Substitutions in a minibinder against a GNAT family N-acetyltransferase

The site on this GNAT family N-acetyltransferase from Streptomycetaceae mixes acidic side chains with nonpolar ones, spread over helix, strands and loops. A binder has to cover the nonpolar surface without cutting the nearby carboxylates off from water or a polar partner. All structures here were computed, and each effect on binding was judged from the modelled interface rather than measured.

Target sequence: MTPALRTERLDFLPYRPEDEDAFVALLRIEEVCHWMGQERAPESELRVLFRAIRTDVYPKDLFDVWGLWQDGKYVGHAELKKTGNVDGYELITALAPEFWGRGLGSEVVRGLLRHAADHLGIEEAYGMVGAENTASLEMCRRLGFRHLRDVVGEDGSVTKLLVVSTAAPA

Starting minibinder, 84 residues: GSLLYYIELNFKQDEKLRRLLRKLRKLNQKLVDMQRAGNRDPKEQQKVIKQMEKVYRKLAKAFPQFEELFKKILEAMIEEALNQ

Structure prediction before any mutation:
């Protein structure tokens, strides 16, 4: 079961049924989908996915998934999971646009790295960031991520595979 | 950030999955658009639904570990579209 976490400004909480609308609204925002490298899915699909977090991911302990909250307001989404993209754990974050530019992205990543080190005992974590997402790439560089390789999609899009030590969060 | 979607989070670079989901979503949008425009001809609706079911079968065959999840998505898409 995904544990609750806390950073300076954010609560990382396992999703509850009442959080479904907020999750769907976040992932329907075009800019959020764009910087995640994802096409916008219909609401019906997103609702099935949200419910699967609660019916499958949490009961089977498949990976950790949080809603992010600041003072009771939904800010975004975070995951820490084993993935088929790398041999290791991948960090996934998405914040609603009204919360961008406040250092919250860095704060989320530091919280995930601390959790990875302290609760999972893992020494490295990975991120996949679109090559055009210069703000996220610069944030990752400042947090100590280093570039491993490029991943090129069928459409010619480039994603940067990055790695960071869990022992030295900035 | 990486993909948030259930399967794409595990198979981000699986281009077959991405193409099939894109097709399913386009068909879903077609069904929604028909309903919003007042085109409720059962024969036309059924044609689109049959196309969606065919895509679901391809998804389930290629990714059998997610068959039940794809079925739930298909059913939810159709239900939502017909309630427009």

In the starting model, helix 3 of the binder lay against a target helix and the loop before it, with I73, A76, M77 and E80 covering target P42, S44, E45 and V48. From binder helix 1, R19, R22 and R25 formed salt bridges with target E154, E39 and E45, respectively. In the binder's N-terminal loop, Y5 rested on target L49, and L9 on target E79 and I92.

The first variant carried N28->H in binder helix 1, where the asparagine had only grazed target P42. Predicted binding was stronger, and this became the best design so far. H28 sat against P42, and as the pose shifted, binder K72 reached target V48. The flat imidazole probably offered the proline ring a broader surface than the amide had.

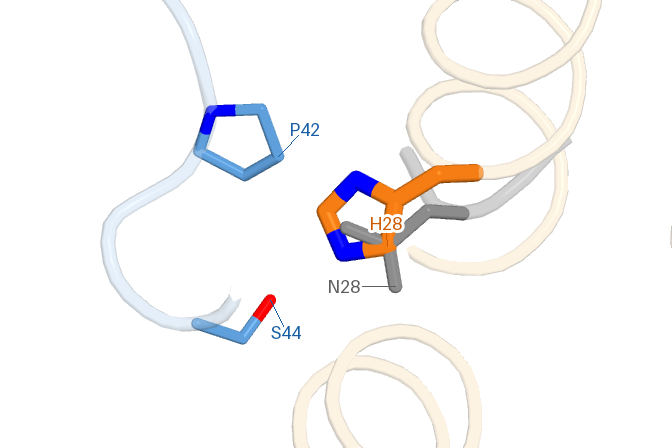
N28->H beside target P42 and S44, with the old side chain in gray, the new one in orange and target residues in blue. In every panel, a dashed line is a polar contact in that particular model; the discussion ignores those that don't recur across predictions.

On that background, L4->V in the binder's loop was paired with K72->W in helix 3. L4 had no lasting partner, while K72 lay against target V48. The modelled interaction got weaker, and neither substitution was kept. In a shifted pose, V4 met target L49 and W72 stayed on V48. The bulky indole found no additional partner and may have fitted poorly, but its effect could not be separated from the valine's.

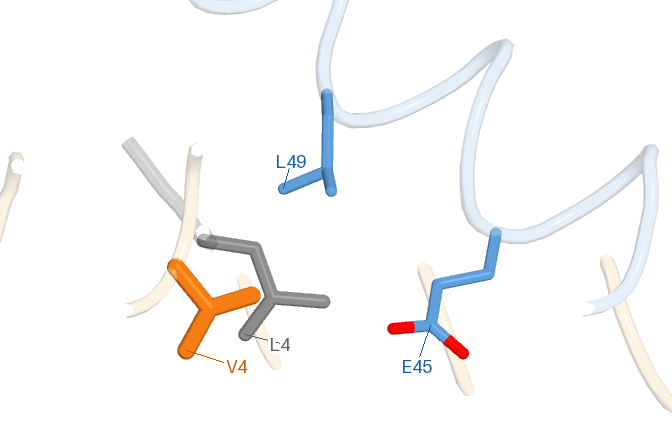
L4->V with target E45 and L49.

K72->R and A76->N altered two helix 3 positions a turn apart, which had touched target V48 and S44, respectively. This variant was predicted to bind far more weakly and was dropped. It could not be placed on the target with confidence, so there were no new contacts to read. One possibility is that asparagine crowded a close approach suited to alanine's methyl group, although the arginine may have contributed.

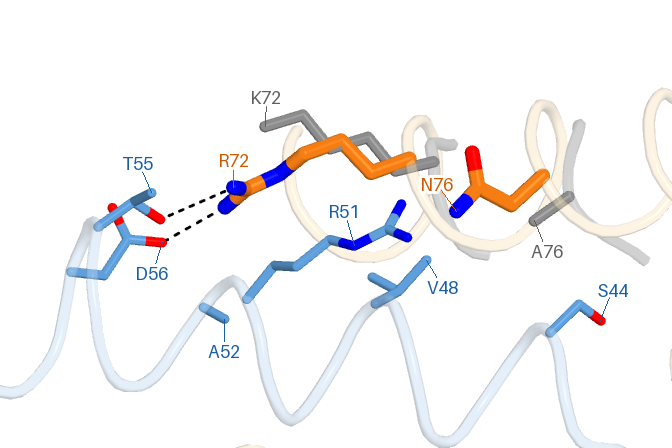
K72->R and A76->N with target S44, V48, R51, A52, T55 and D56.

Next came L4->P and E8->N, both in the binder's loop. L4 had held no regular contact, and E8 had brushed target E39. Predicted binding was much stronger, so both joined H28 in the best design so far. The pose moved and binder E15 gained contact with target G153, yet P4 had no steady partner and N8 only skimmed target E79 and K81. These contacts hardly explain so large a gain. Proline may have restricted the loop, and removing a negative charge may have eased repulsion from the acidic surface, but neither substitution was tested alone.

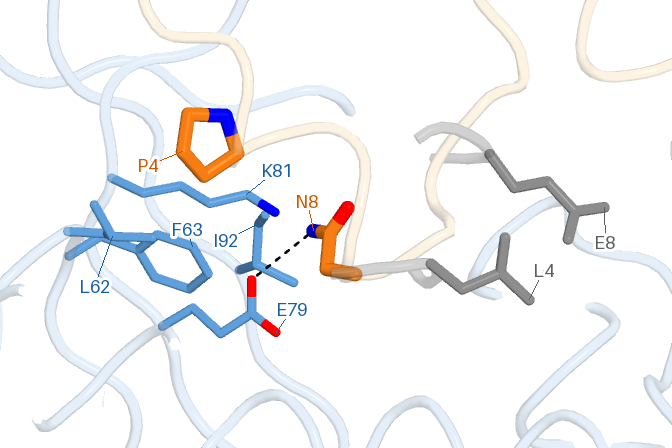
L4->P and E8->N with target L62, F63, E79, K81 and I92, the old binder laid onto the new pose.

S2->D put a carboxylate near the binder's N-terminus, where serine had made no consistent contact. Predicted binding was essentially unchanged, and serine stayed. D2 found no partner either. In the shifted pose, binder F11 met target M36 and G37 and binder K12 met target V151, while binder E15 left target G153. The added charge probably remained in solvent, where it would matter little.

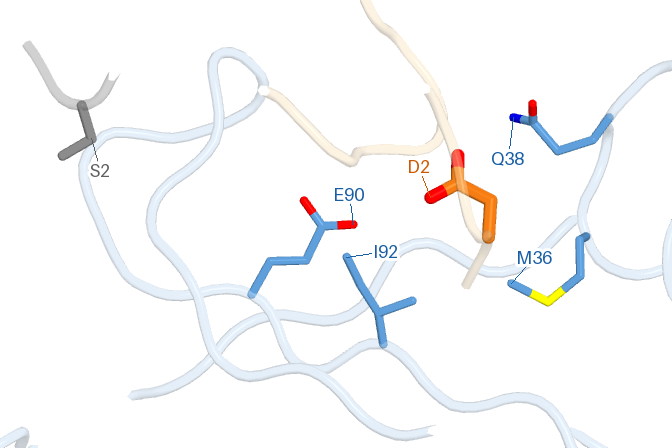
S2->D with target M36, Q38, E90 and I92, the old binder superimposed on the new pose.

In helix 3, A76->R was combined with M77->L. The alanine had rested on target S44, and the methionine had spanned target P42 and E45. The modelled interaction got much weaker, and the pair was discarded. R76 reached target V48 but came near the like charge of target R51, while L77 retained only P42. The binder moved, and its E80 lost a hydrogen bond to the backbone of target S44. Charge repulsion and leucine's shorter reach were both plausible causes. Both variants that enlarged A76 had now fared badly, which suggested a need for a small residue, though each carried a second substitution.

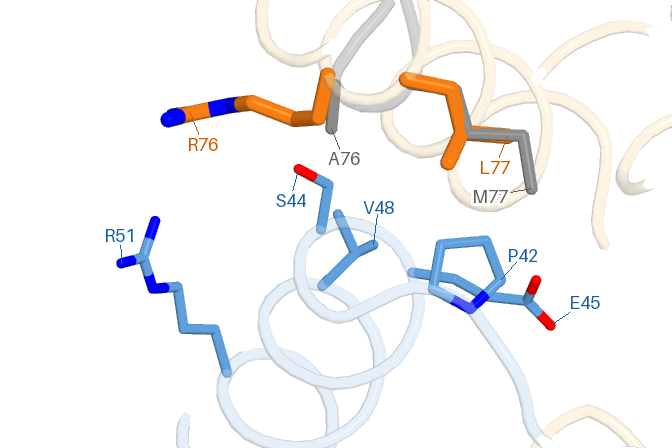
A76->R and M77->L with target P42, S44, E45, V48 and R51.

K72->Q removed the charge from the binder side chain lying against target V48. The variant was predicted to bind about as tightly as the best design so far and was not adopted. Q72 kept the V48 contact. With a change of pose, the backbone of binder I7 hydrogen bonded to target K81, binder L9 met target L27 and H77, and binder E15 lost target G153. The lysine's charge seemed dispensable, presumably because the methylene groups of either residue can cover a valine.

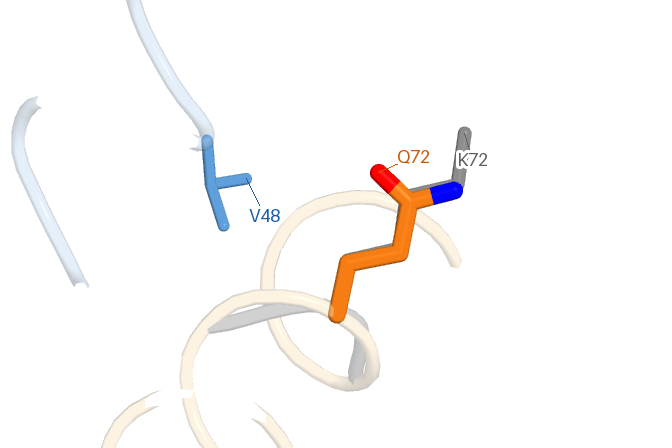
K72->Q with target V48.

I7->N in the loop was tried with R18->Q in helix 1. The old residues had made only glancing contact, I7 with target L49 and R18 with target G37. Predicted binding was far weaker, and both were restored. N7 lay on target M139 in an altered pose, Q18 touched target Q38, and the salt bridge from binder R22 to target E39 was gone. A polar residue may have redirected the loop, or the loss of positive charge may have loosened helix 1 from an acidic region.

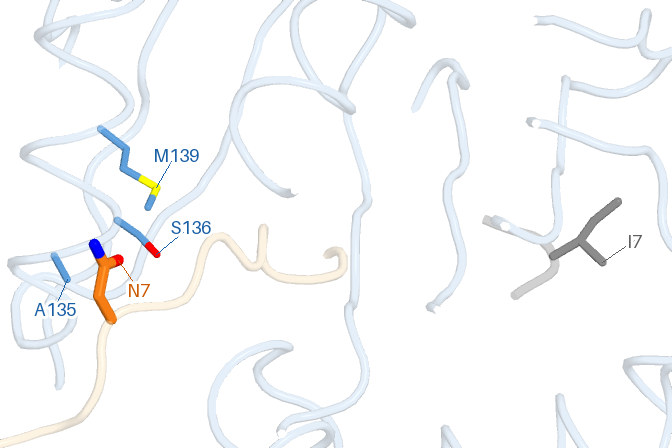
I7->N with target A135, S136 and M139, the old binder laid onto the new pose.

R25->I and E80->K changed one residue on each contacting helix. Binder R25 had lain across target A41 and P42 and paired with target E45. Binder E80, though close to the like charge of target E43, had hydrogen bonded to the side chain and backbone of target S44. The variant was predicted to bind much more weakly and was set aside. No reliable placement emerged. Isoleucine cannot form a salt bridge and a charged lysine side chain cannot accept hydrogen bonds, so either loss could have outweighed any new attraction to E43.

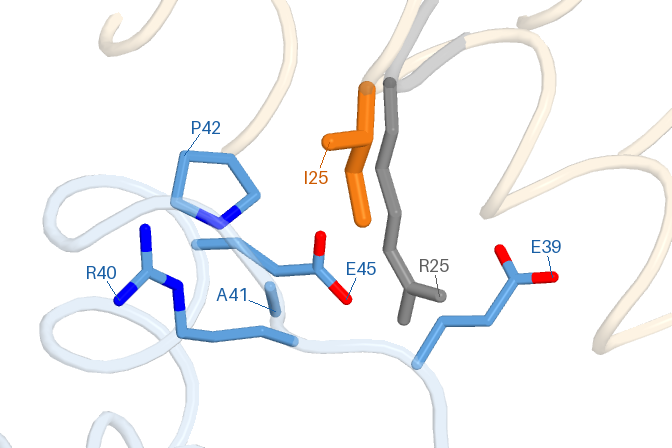
R25->I with target E39, R40, A41, P42 and E45, the variant laid onto the earlier design's pose.

Y5->L replaced a loop tyrosine that, in the best design so far, only brushed target K81. The modelled interaction stayed about as strong, and tyrosine was retained. L5 had no persistent contact, the pose shifted, and binder E15 lost its hydrogen bond to the backbone of target E154. The aromatic ring apparently contributed little in this arrangement of the loop.

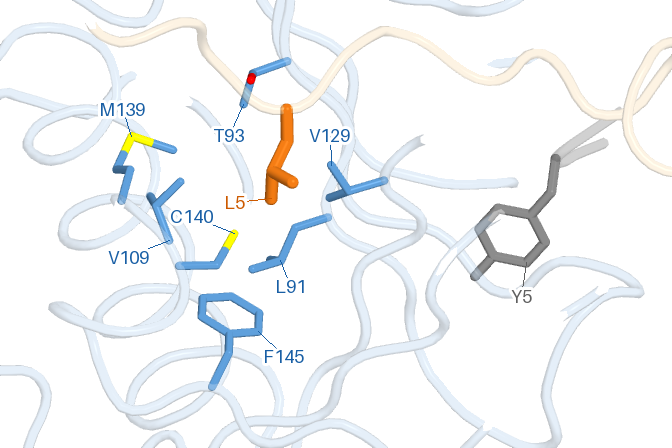
Y5->L with target L91, T93, V109, V129, M139, C140 and F145, the old binder superimposed on the new pose.

Y5->F was then paired with K12->E in helix 1. Y5 had its light touch on target K81, and K12 by this stage had no regular partner. Predicted binding held level, so neither was carried forward. In a new pose, F5 nestled among target F23, I53, F63, H77 and E79, and its backbone hydrogen bonded to K81. Those contacts did not explain the flat result, unless the added negative charge offset a gain from burying the ring.

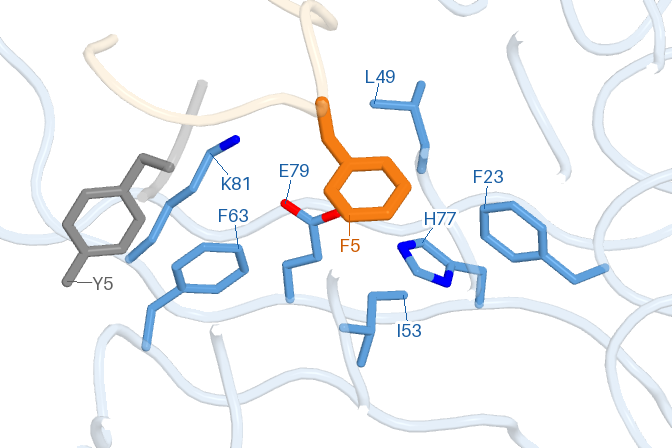
Y5->F with target F23, L49, I53, F63, H77, E79 and K81, the old binder laid onto the new pose.

Another variant combined N8->I and R19->Y. Binder N8 had skimmed target E79 and K81, and R19 had formed a salt bridge with target E154. There was no clear change in predicted binding, and the best design so far stood. Neither new side chain held a contact. As the pose moved, binder E15 lost its links to target G153 and the E154 backbone, while binder L9 settled on target M36 and I92. Either this nonpolar contact compensated, or the salt bridge had been worth little.

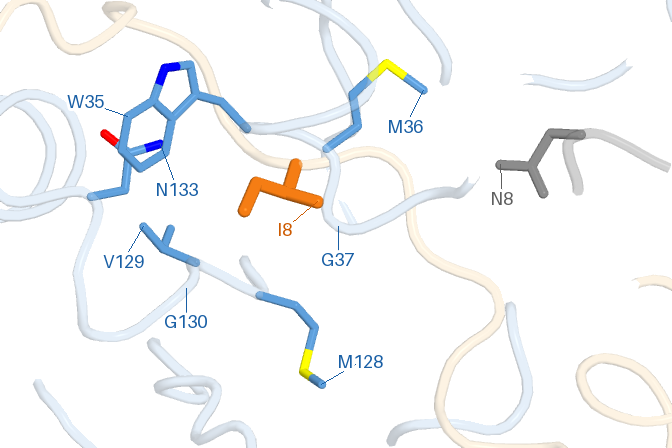
N8->I with target W35, M36, G37, M128, V129, G130 and N133, the old binder superimposed on the new pose.

Y5->F was also made alone, removing just the hydroxyl from the residue that grazed target K81. The modelled interaction was about the same, and the substitution was not kept. F5 had no stable partner this time, and binder E15 lost contact with target G153. The burial seen alongside K12->E did not recur, which suggested a loosely placed loop more than a hidden benefit of phenylalanine.

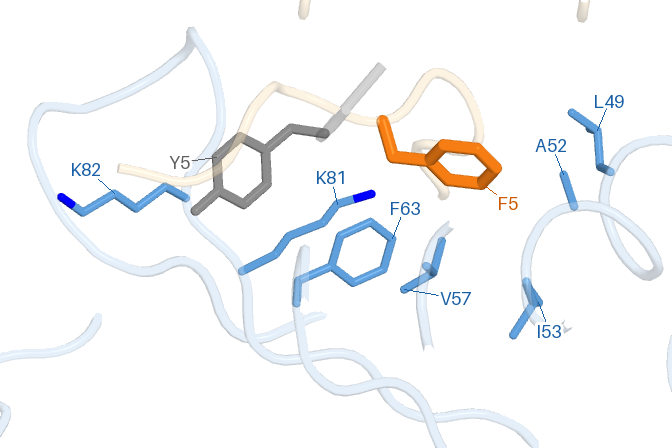
Y5->F with target L49, A52, I53, V57, F63, K81 and K82.

P4->V in the loop was combined with I73->L in helix 3. The proline had no steady contact, whereas I73 had sat against target E45 and V48. Predicted binding became much weaker, and both were rejected. V4 touched target K81 and binder Y6 reached target L49, but L73 kept only E45. The shifted binder also lost the contacts of R25 with target A41, A76 with target S44 and M77 with target E45. Moving the side-chain branch at position 73 may have unseated helix 3, though losing the proline's rigidity could also have mattered.

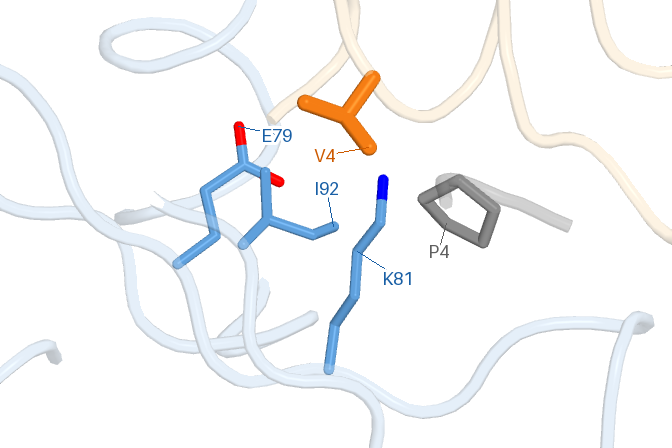
P4->V with target E79, K81 and I92, the old binder laid onto the new pose.

I7->P changed the loop residue that had lightly touched target L49. The variant was predicted to bind more tightly and became the best design so far. P7 lay against target F63 and K81 in a shifted pose. Binder S2 hydrogen bonded to target E90 through both backbone and side chain, and the backbone of binder L3 bonded to target K81. Proline probably favored a loop shape that presented these groups to the target, while its ring supplied nonpolar contact.

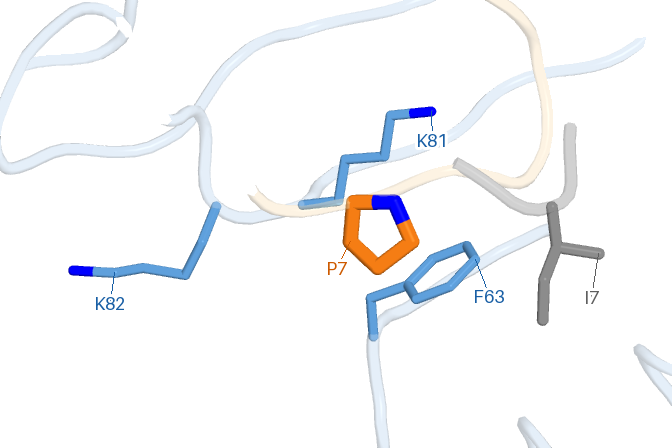
I7->P with target F63, K81 and K82, the old binder superimposed on the new pose.

The best design overall carried L4->P, I7->P, E8->N and N28->H. Its interface was modelled with confidence, and its predicted binding was far stronger than that of the starting design.

Final sequence: GSLPYYPNLNFKQDEKLRRLLRKLRKLHQKLVDMQRAGNRDPKEQQKVIKQMEKVYRKLAKAFPQFEELFKKILEAMIEEALNQ

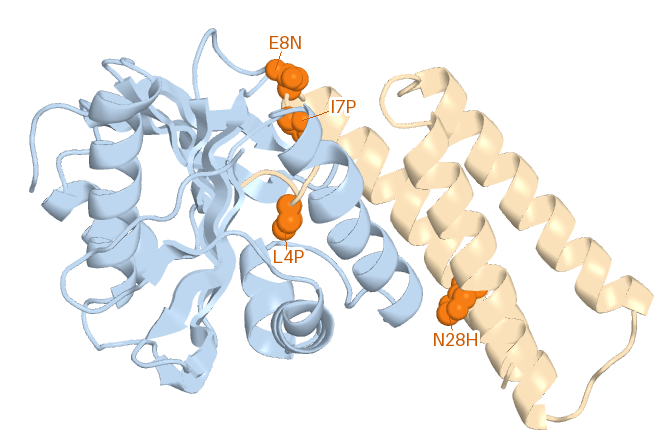
The whole final complex, with the target in pale blue, the binder in pale orange and the side chains that differ from the start as orange spheres.

The predictions favor a binder that fits closely over target P42, S44, E45 and V48. On helix 3, that means a branched I73, a small A76, a long, flexible M77 and an E80 able to accept hydrogen bonds from target S44, with either lysine or glutamine at 72. On helix 1, they favor a histidine ring at 28 against target P42, and arginines at 22 and 25 facing target E39 and E45, whereas R19 appeared replaceable. The case for most of these residues rests on contacts and paired substitutions, so their individual shares remain uncertain.

In the binder's loop, the predictions favor proline at 7, and proline at 4 together with a neutral residue at 8. In the final model this loop made backbone hydrogen bonds to target E79, K81, K82 and G84. Binder Y5 ended up on target L49, A52, I53 and V57, although leucine and phenylalanine had been tolerated before P7 was introduced. The changes to avoid, each seen only within a pair, are enlarging A76, especially with a positive charge near target R51, putting leucine at 73 or 77, and removing the polar contacts of R25 and E80. Valine at 4, tryptophan or arginine at 72, and asparagine at 7 with glutamine at 18 also accompanied weaker predicted binding.